# Helix and strand contacts in a minibinder for a DUF2889 protein

The DUF2889 domain-containing protein from Carboxydocella poses two chemical problems at one site. A strand edge offers backbone hydrogen bonds amid polar and charged side chains, while neighbouring helices present hydrophobic surface interrupted by asparagines.

Target sequence: MAEFSRTMQADFKKISSEVIQAELSICDRYHDIRLLLFIGLPDYEITRVEASFHRTPSPYCPLIETKLKQLVGVRVARGLNRTLNQLFSGSEGCINMKNLLAAFLPLVINTHLVSGASSEEEALETVARELAGTCVGYPPRPSD

Starting minibinder, 64 residues: FIEELTRRQVAAALRALGYNLASEPIIEVRGTKDDDGVFSLRVIVHLEFAPDTDPFLGIPRPDQ

The two are predicted to dock like this:
């Protein structure tokens, strides 16, 4: 029997030839937080971050928003998890933002590469190559 | 195929978070194209936490 449930969601859409929009959310008993990120192509640079705090367990969300704005200029690339850990160190609401971003933000690469691929096989190989070392599901290749 | 790859990627990322879950995460992935041919990717994760879980962090509560 579960005591608490949580829904985490990500929606990625290529809104122009050079921008992918990411809408991320975390919703549970104590949280209803939505992030809107714009990621520039082809280097996957975060160019804009907006946050909406519809429900939080604490009135001190401004600290989280300040850290979120520091994402501007960060690239979704090798080293992302280290950057997220550095920005969101601490146990307050920051770990939830780190978890949301770490779980979903790399999927912007999946969205971009699938949009440009001519076949499913090409998309799969490209995603595996480009994501190597960026998350647990894609460890660094031994010969790299 | 891309939806299954994405599901595995998300599942691995979730395992790295250390959540104290009562059941396996439910991960829904949907790739669609709209009328303009624009590809969109949606991922929805439903998590059920075990009773001895910190409701803010999602990890086992230190029982003190």
């Amino acid at each position: 029997m579960a005591e608490f449930s949580r829904t985490m969601q990500a929606d990625f859409k290529k809104i122009s030839s050079e921008v992918i929009q990411a809408e991320l959310s975390i919703c549970d008993r104590y949280h209803d937080i939505r992030l809107l990120l714009f990621i520039g192509l082809p280097d996957y640079e975060i160019t804009r971050v907006e946050a909406s705090f519809h429900r939080t367990p604490s009135p001190y969300c401004p600290l989280i928003e300040t850290k979120l704005k520091q994402l501007v200029g960060v690239r979704v690339a090798r080293g992302l998890n280290r950057t997220l850990n550095q920005l969101f160190s601490g146990s307050e609401g920051c770990i939830n933002m780190k978890n949301l971003l770490a779980a979903f933000l790399p999927l912007v690469i999946n969205t971009h590469l699938v949009s440009g691929a001519s076949s499913e096989e090409e998309a799969l190989e490209t995603v595996a190559r480009e994501l190597a070392g960026t998350c647990v599901g894609y460890p660094p290749r031994p010969s790299d | 195929f891309i939806e299954e790859l994405t599901r595995r990627q998300v599942a691995a990322a979730l395992r790295a978070l250390g959540y104290n879950l009562a059941s396996e995460p439910i991960i829904e992935v949907r790739g669609t194209k709209d009328d303009d041919g624009v590809f969109s990717l949606r991922v929805i994760v439903h998590l059920e936490f075990a009773p001895d879980t910190d409701p803010f962090l999602g990890i086992p509560r230190p029982d003190q």

The binder lays its first helix against the target helices, pairs its second strand with the target's edge, and continues into a contacting loop. All structures and outcomes here are computed, and none comes from an assay. Each mutant is made from the working design, the best so far, and replaces it only if predicted to bind better.

## The paired strand and adjoining loop

What isoleucine in place of Val45 produces is unaltered predicted binding. Both β-branched residues pair with the backbone of target Met8 and touch target Met8 and Phe104, so the extra carbon finds no new partner.

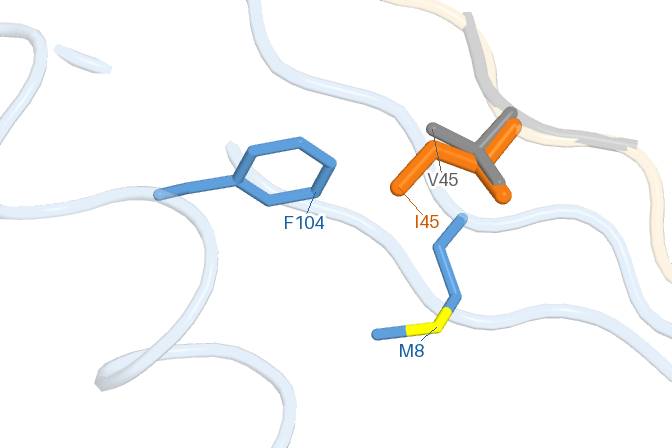
Isoleucine in place of Val45 beside target Met8 and Phe104, with the old side chain gray, the new one orange and target residues blue. Only one of the repeated predictions is pictured each time, with dashes for its possible hydrogen bonds; the description keeps to bonds found in a majority of the models.

Carrying threonine in place of Ile44, the modelled complex appears as stable as the working design. Packing against target Gln9 becomes a hydrogen bond, apparently an even trade for this strand position.

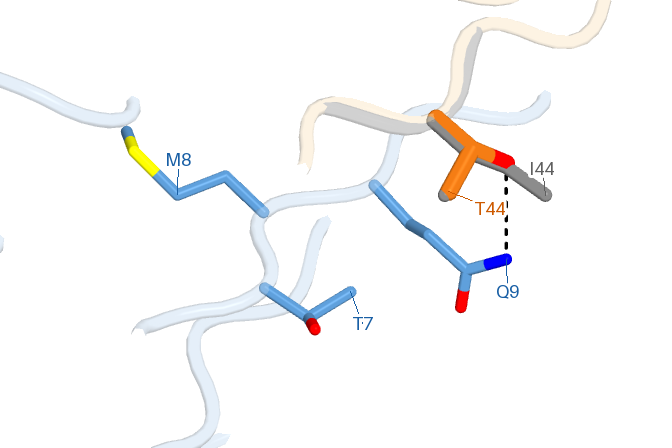
Threonine in place of Ile44, with target Thr7, Met8 and Gln9.

According to the structural model, threonine in place of Leu17, glutamine in place of Ile44 and glutamate in place of Val45 together decrease binding. Helix position 17 still meets target Asn99, and Gln44 hydrogen-bonds to target Gln9. Glu45 keeps its backbone pairing but stops packing against target Met8. A carboxylate beside target Phe104 is a plausible cost, though it is not tested alone.

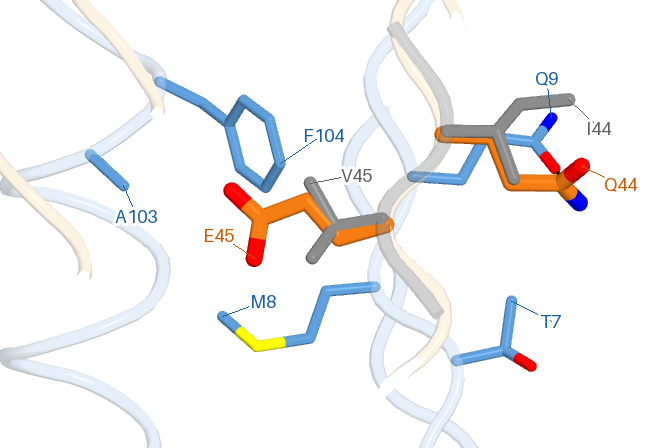
Glutamate in place of Val45 and glutamine in place of Ile44, with target Met8, Gln9 and Phe104.

Relative to the working design, glutamine in place of Ala50 makes an equivalent binder in the prediction. Neither residue makes lasting contact with the target from this loop position.

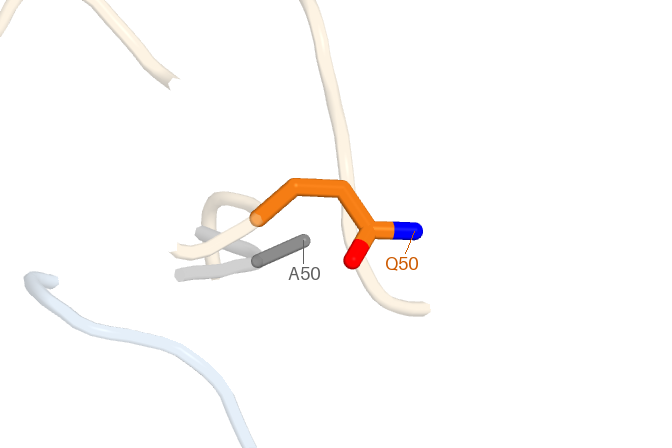
Glutamine in place of Ala50, with no target residue near enough to draw.

Put tyrosine in place of Leu47 and the binder is predicted to end up weaker. The strand still pairs with target Arg6, and the ring reaches target Met8, but binder Val45 loses its packing there. The larger side chain may crowd its neighbour.

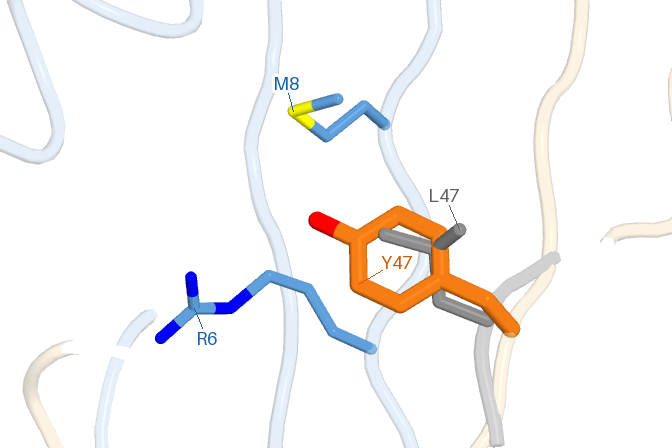
Tyrosine in place of Leu47, with target Arg6 and Met8.

What histidine in place of Leu57 yields is unchanged computed binding. This loop residue stays against target Ile95 and adds contact with target Glu92, to no evident benefit.

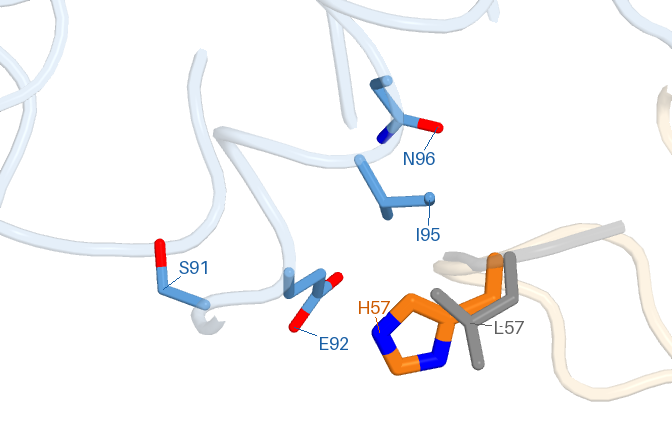
Histidine in place of Leu57, with target Glu92 and Ile95.

With serine in place of Ala13, histidine in place of Arg42 and asparagine in place of Phe49, the predicted complex appears less stable than the working design. Ser13 retains the helix contact with target Ala103, while the strand's salt bridge to target Asp11 becomes a hydrogen bond. Asn49 keeps its backbone pairing but gives up the ring's packing against target Phe4 and Arg6, and binder Tyr19, Pro55 and Phe56 also lose contacts. The missing ring and missing charge may both contribute.

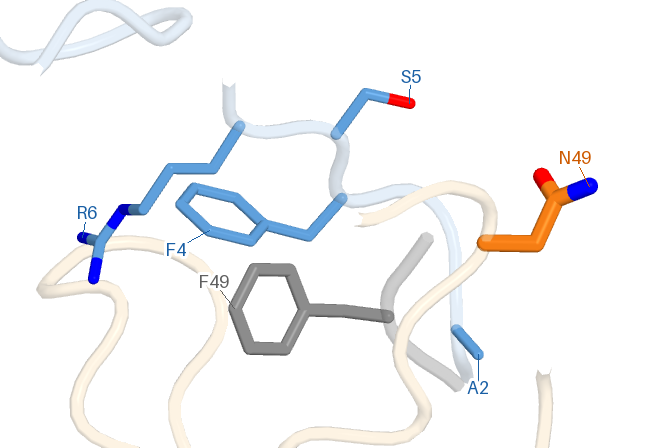
Asparagine in place of Phe49, with target Phe4 and Arg6.

In the model, arginine in place of Glu48 leaves binding unaffected. The end of the strand trades contact with target Ala2 for a salt bridge to target Glu3, perhaps too exposed to water to add much.

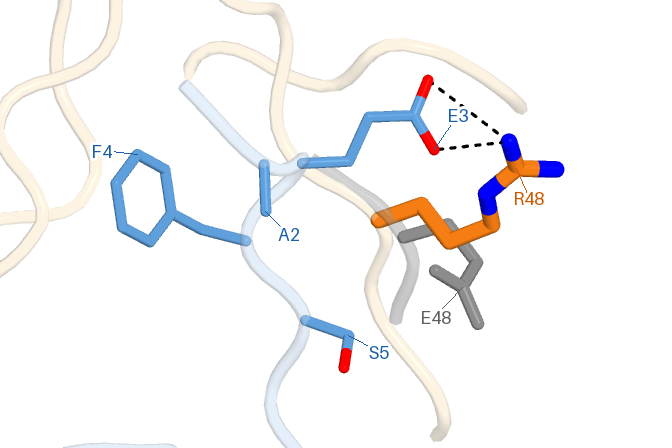
Arginine in place of Glu48, with target Ala2 and Glu3.

## The helical face and the strand's polar side

Compared with the working design, arginine in place of Lys33 makes a better predicted binder. Lysine on this first strand has no stable target contact, whereas arginine hydrogen-bonds to the backbone of target Val114, probably helped by its longer reach. Binder Thr53 also meets target Phe4, but does so in unimproved mutants too. Arg33 is carried forward.

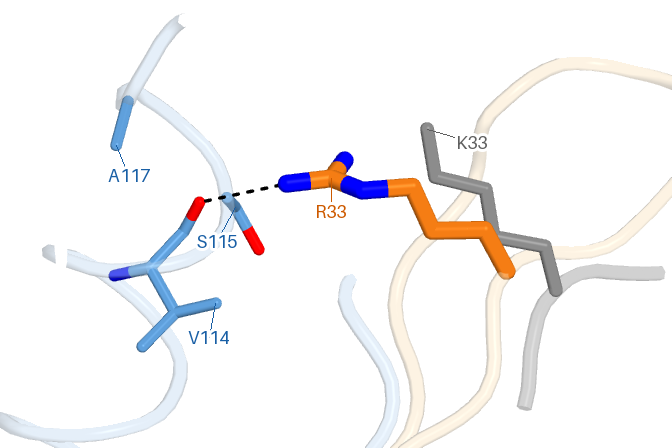
Arginine in place of Lys33, with target Val114 and Ser115.

Put aspartate in place of His46 and the mutant is expected to bind just like the working design. A glancing approach from the paired strand to target Arg6 and Thr7 becomes a hydrogen bond to Thr7, which may only repay the cost of displacing water.

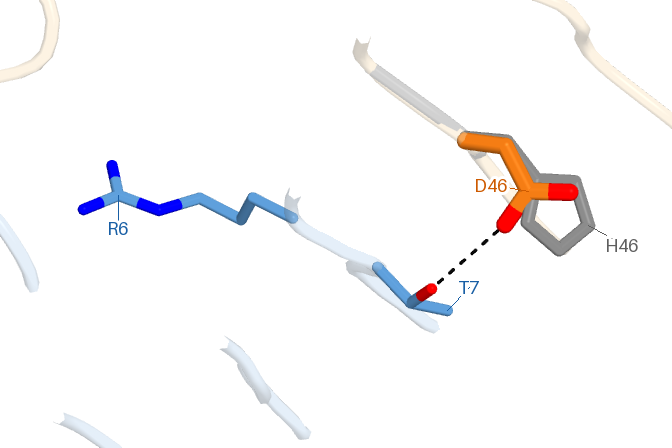
Aspartate in place of His46, with target Arg6 and Thr7.

What phenylalanine in place of Leu5 produces is tighter predicted binding. In the working design, this helix leucine touches target Leu124 and Tyr138. The ring keeps both and adds target Val127, suggesting that it covers the hydrophobic patch more fully. Phe5 joins the working design.

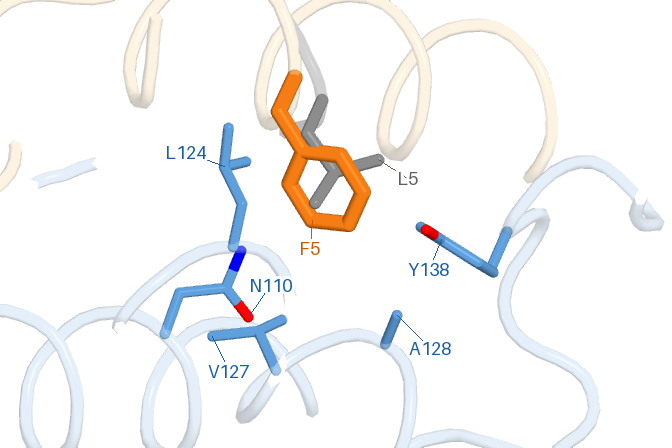
Phenylalanine in place of Leu5, with target Leu124, Val127 and Tyr138.

Carrying aspartate in place of Glu48, the computed complex looks as stable as the working design. The shorter side chain avoids the like charge of target Glu3 and touches target Ala2. Together with the arginine swap, this suggests that charge here matters little.

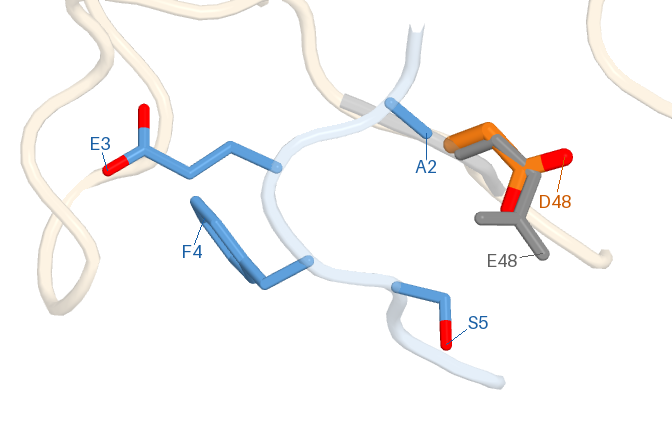
Aspartate in place of Glu48, with target Ala2 and Glu3.

## Across the helix, strands and loop

According to the model, glutamate in place of both Arg33 and Arg42, with leucine in place of Phe56, decreases binding. The hydrogen bond to target Val114 and the salt bridge to target Asp11 disappear. Leu56 preserves the loop's backbone hydrogen bonds and its packing against target Tyr30, Pro57 and Glu92. The charge reversals therefore seem the likelier cause, although neither is isolated.

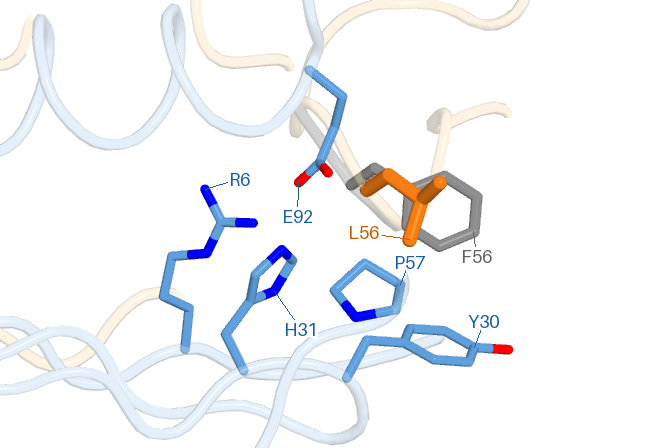
Leucine in place of Phe56, with target Tyr30, Pro57 and Glu92.

Relative to the working design, aspartate in place of Gln9, alanine in place of Val10 and tryptophan in place of Thr53 make a far poorer predicted binder. Asp9 still hydrogen-bonds to target Asn110, but both helix positions largely let go of target Leu107. In the loop, Trp53 loses threonine's contact with target Phe4, as does binder Pro55. Thinner packing in two regions could explain the large drop.

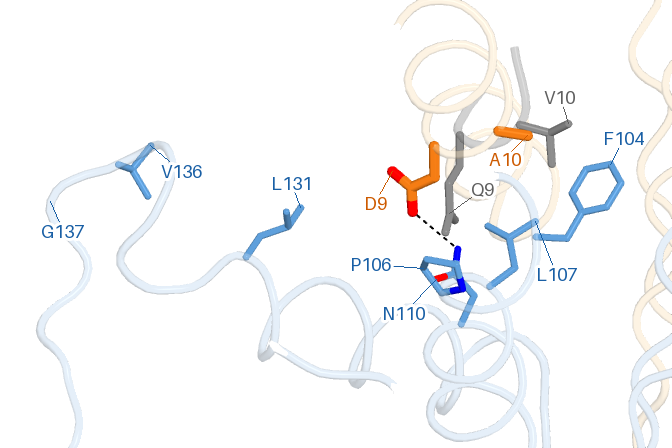
Aspartate in place of Gln9 and alanine in place of Val10, with target Leu107 and Asn110.

Put glycine in place of Leu17 and isoleucine in place of both Val45 and Leu47, and the modelled binder ends up weaker. Both strand residues keep their partners, and Ile45 alone is neutral in the earlier mutant. Gly17 exchanges packing against target Asn99 for a backbone hydrogen bond, while binder Phe56 and Leu57 lose touch with target Glu92. Glycine may loosen the helix, but Ile47 could also contribute.

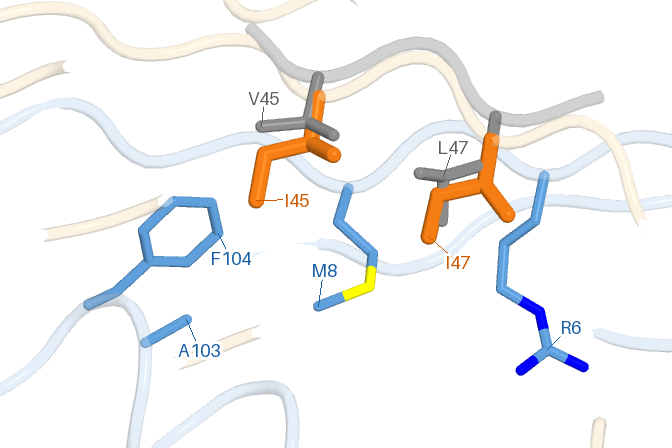
Isoleucine in place of Val45 and Leu47, with target Arg6, Met8 and Phe104.

What alanine in place of Val43 gives is unaltered predicted binding. Contact with target Leu107 goes, but strand pairing with target Ala10 and packing against target Phe104 remain, and apparently suffice.

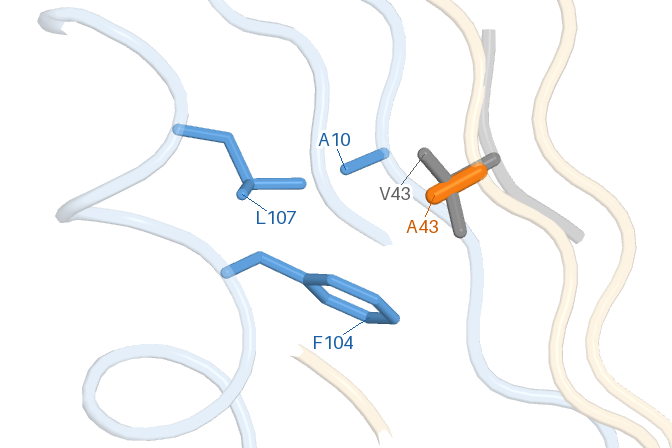
Alanine in place of Val43, with target Ala10, Phe104 and Leu107.

Carrying methionine in place of Phe1, glutamate in place of Ala16 and methionine in place of Leu17, the predicted complex appears more stable than the working design. At the binder's tip, Met1 keeps target Glu120 and Leu124 but loses target Glu121. On the helix, Glu16 reaches target Val136 where alanine has no steady partner, and Met17 adds target Ala103 to its contact with Asn99. Binder Phe5 also gains target Leu131. Broader helix packing may explain the gain, though no single swap can take the credit. All three are kept.

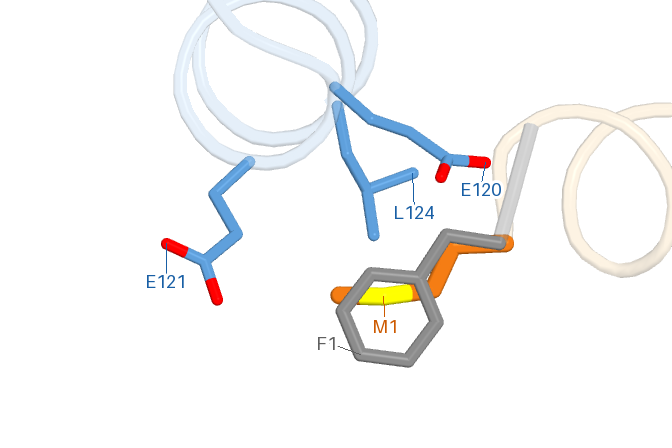
Methionine in place of Phe1, with target Glu120, Glu121 and Leu124.

## The whole interface

The best design overall combines Met1, Phe5, Glu16, Met17 and Arg33. It is predicted to bind far better than the starting design, with a confidently modelled interface.

Final sequence: MIEEFTRRQVAAALREMGYNLASEPIIEVRGTRDDDGVFSLRVIVHLEFAPDTDPFLGIPRPDQ

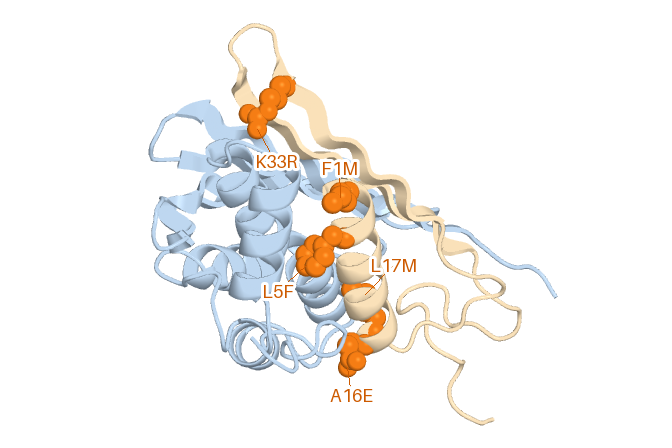
The final complex, with the target pale blue, the binder pale orange and side chains that differ from the start as orange spheres.

On the binder's helix, the predictions favor generous packing: an aromatic ring at position 5 against target Leu124 and Val127, Gln9 and Val10 over target Leu107, and long side chains at 16 and 17. They also favor arginine at 33 to reach the backbone of target Val114, and probably Arg42 opposite target Asp11 and Phe49 against target Phe4. Of these, only positions 5 and 33 are tested singly.

Binder positions 41, 43, 45, 47 and 49 carry the backbone pairing, with small or medium aliphatic side chains suiting 43, 45 and 47. Positions 44, 46, 48, 50 and 57 tolerate the polar swaps tried singly but gain nothing from them. The predictions disfavor tyrosine at 47 and, on the evidence of combined swaps, acidic residues at 9, 33, 42 or 45, glycine at 17, tryptophan at 53, and smaller side chains at 10 or 49.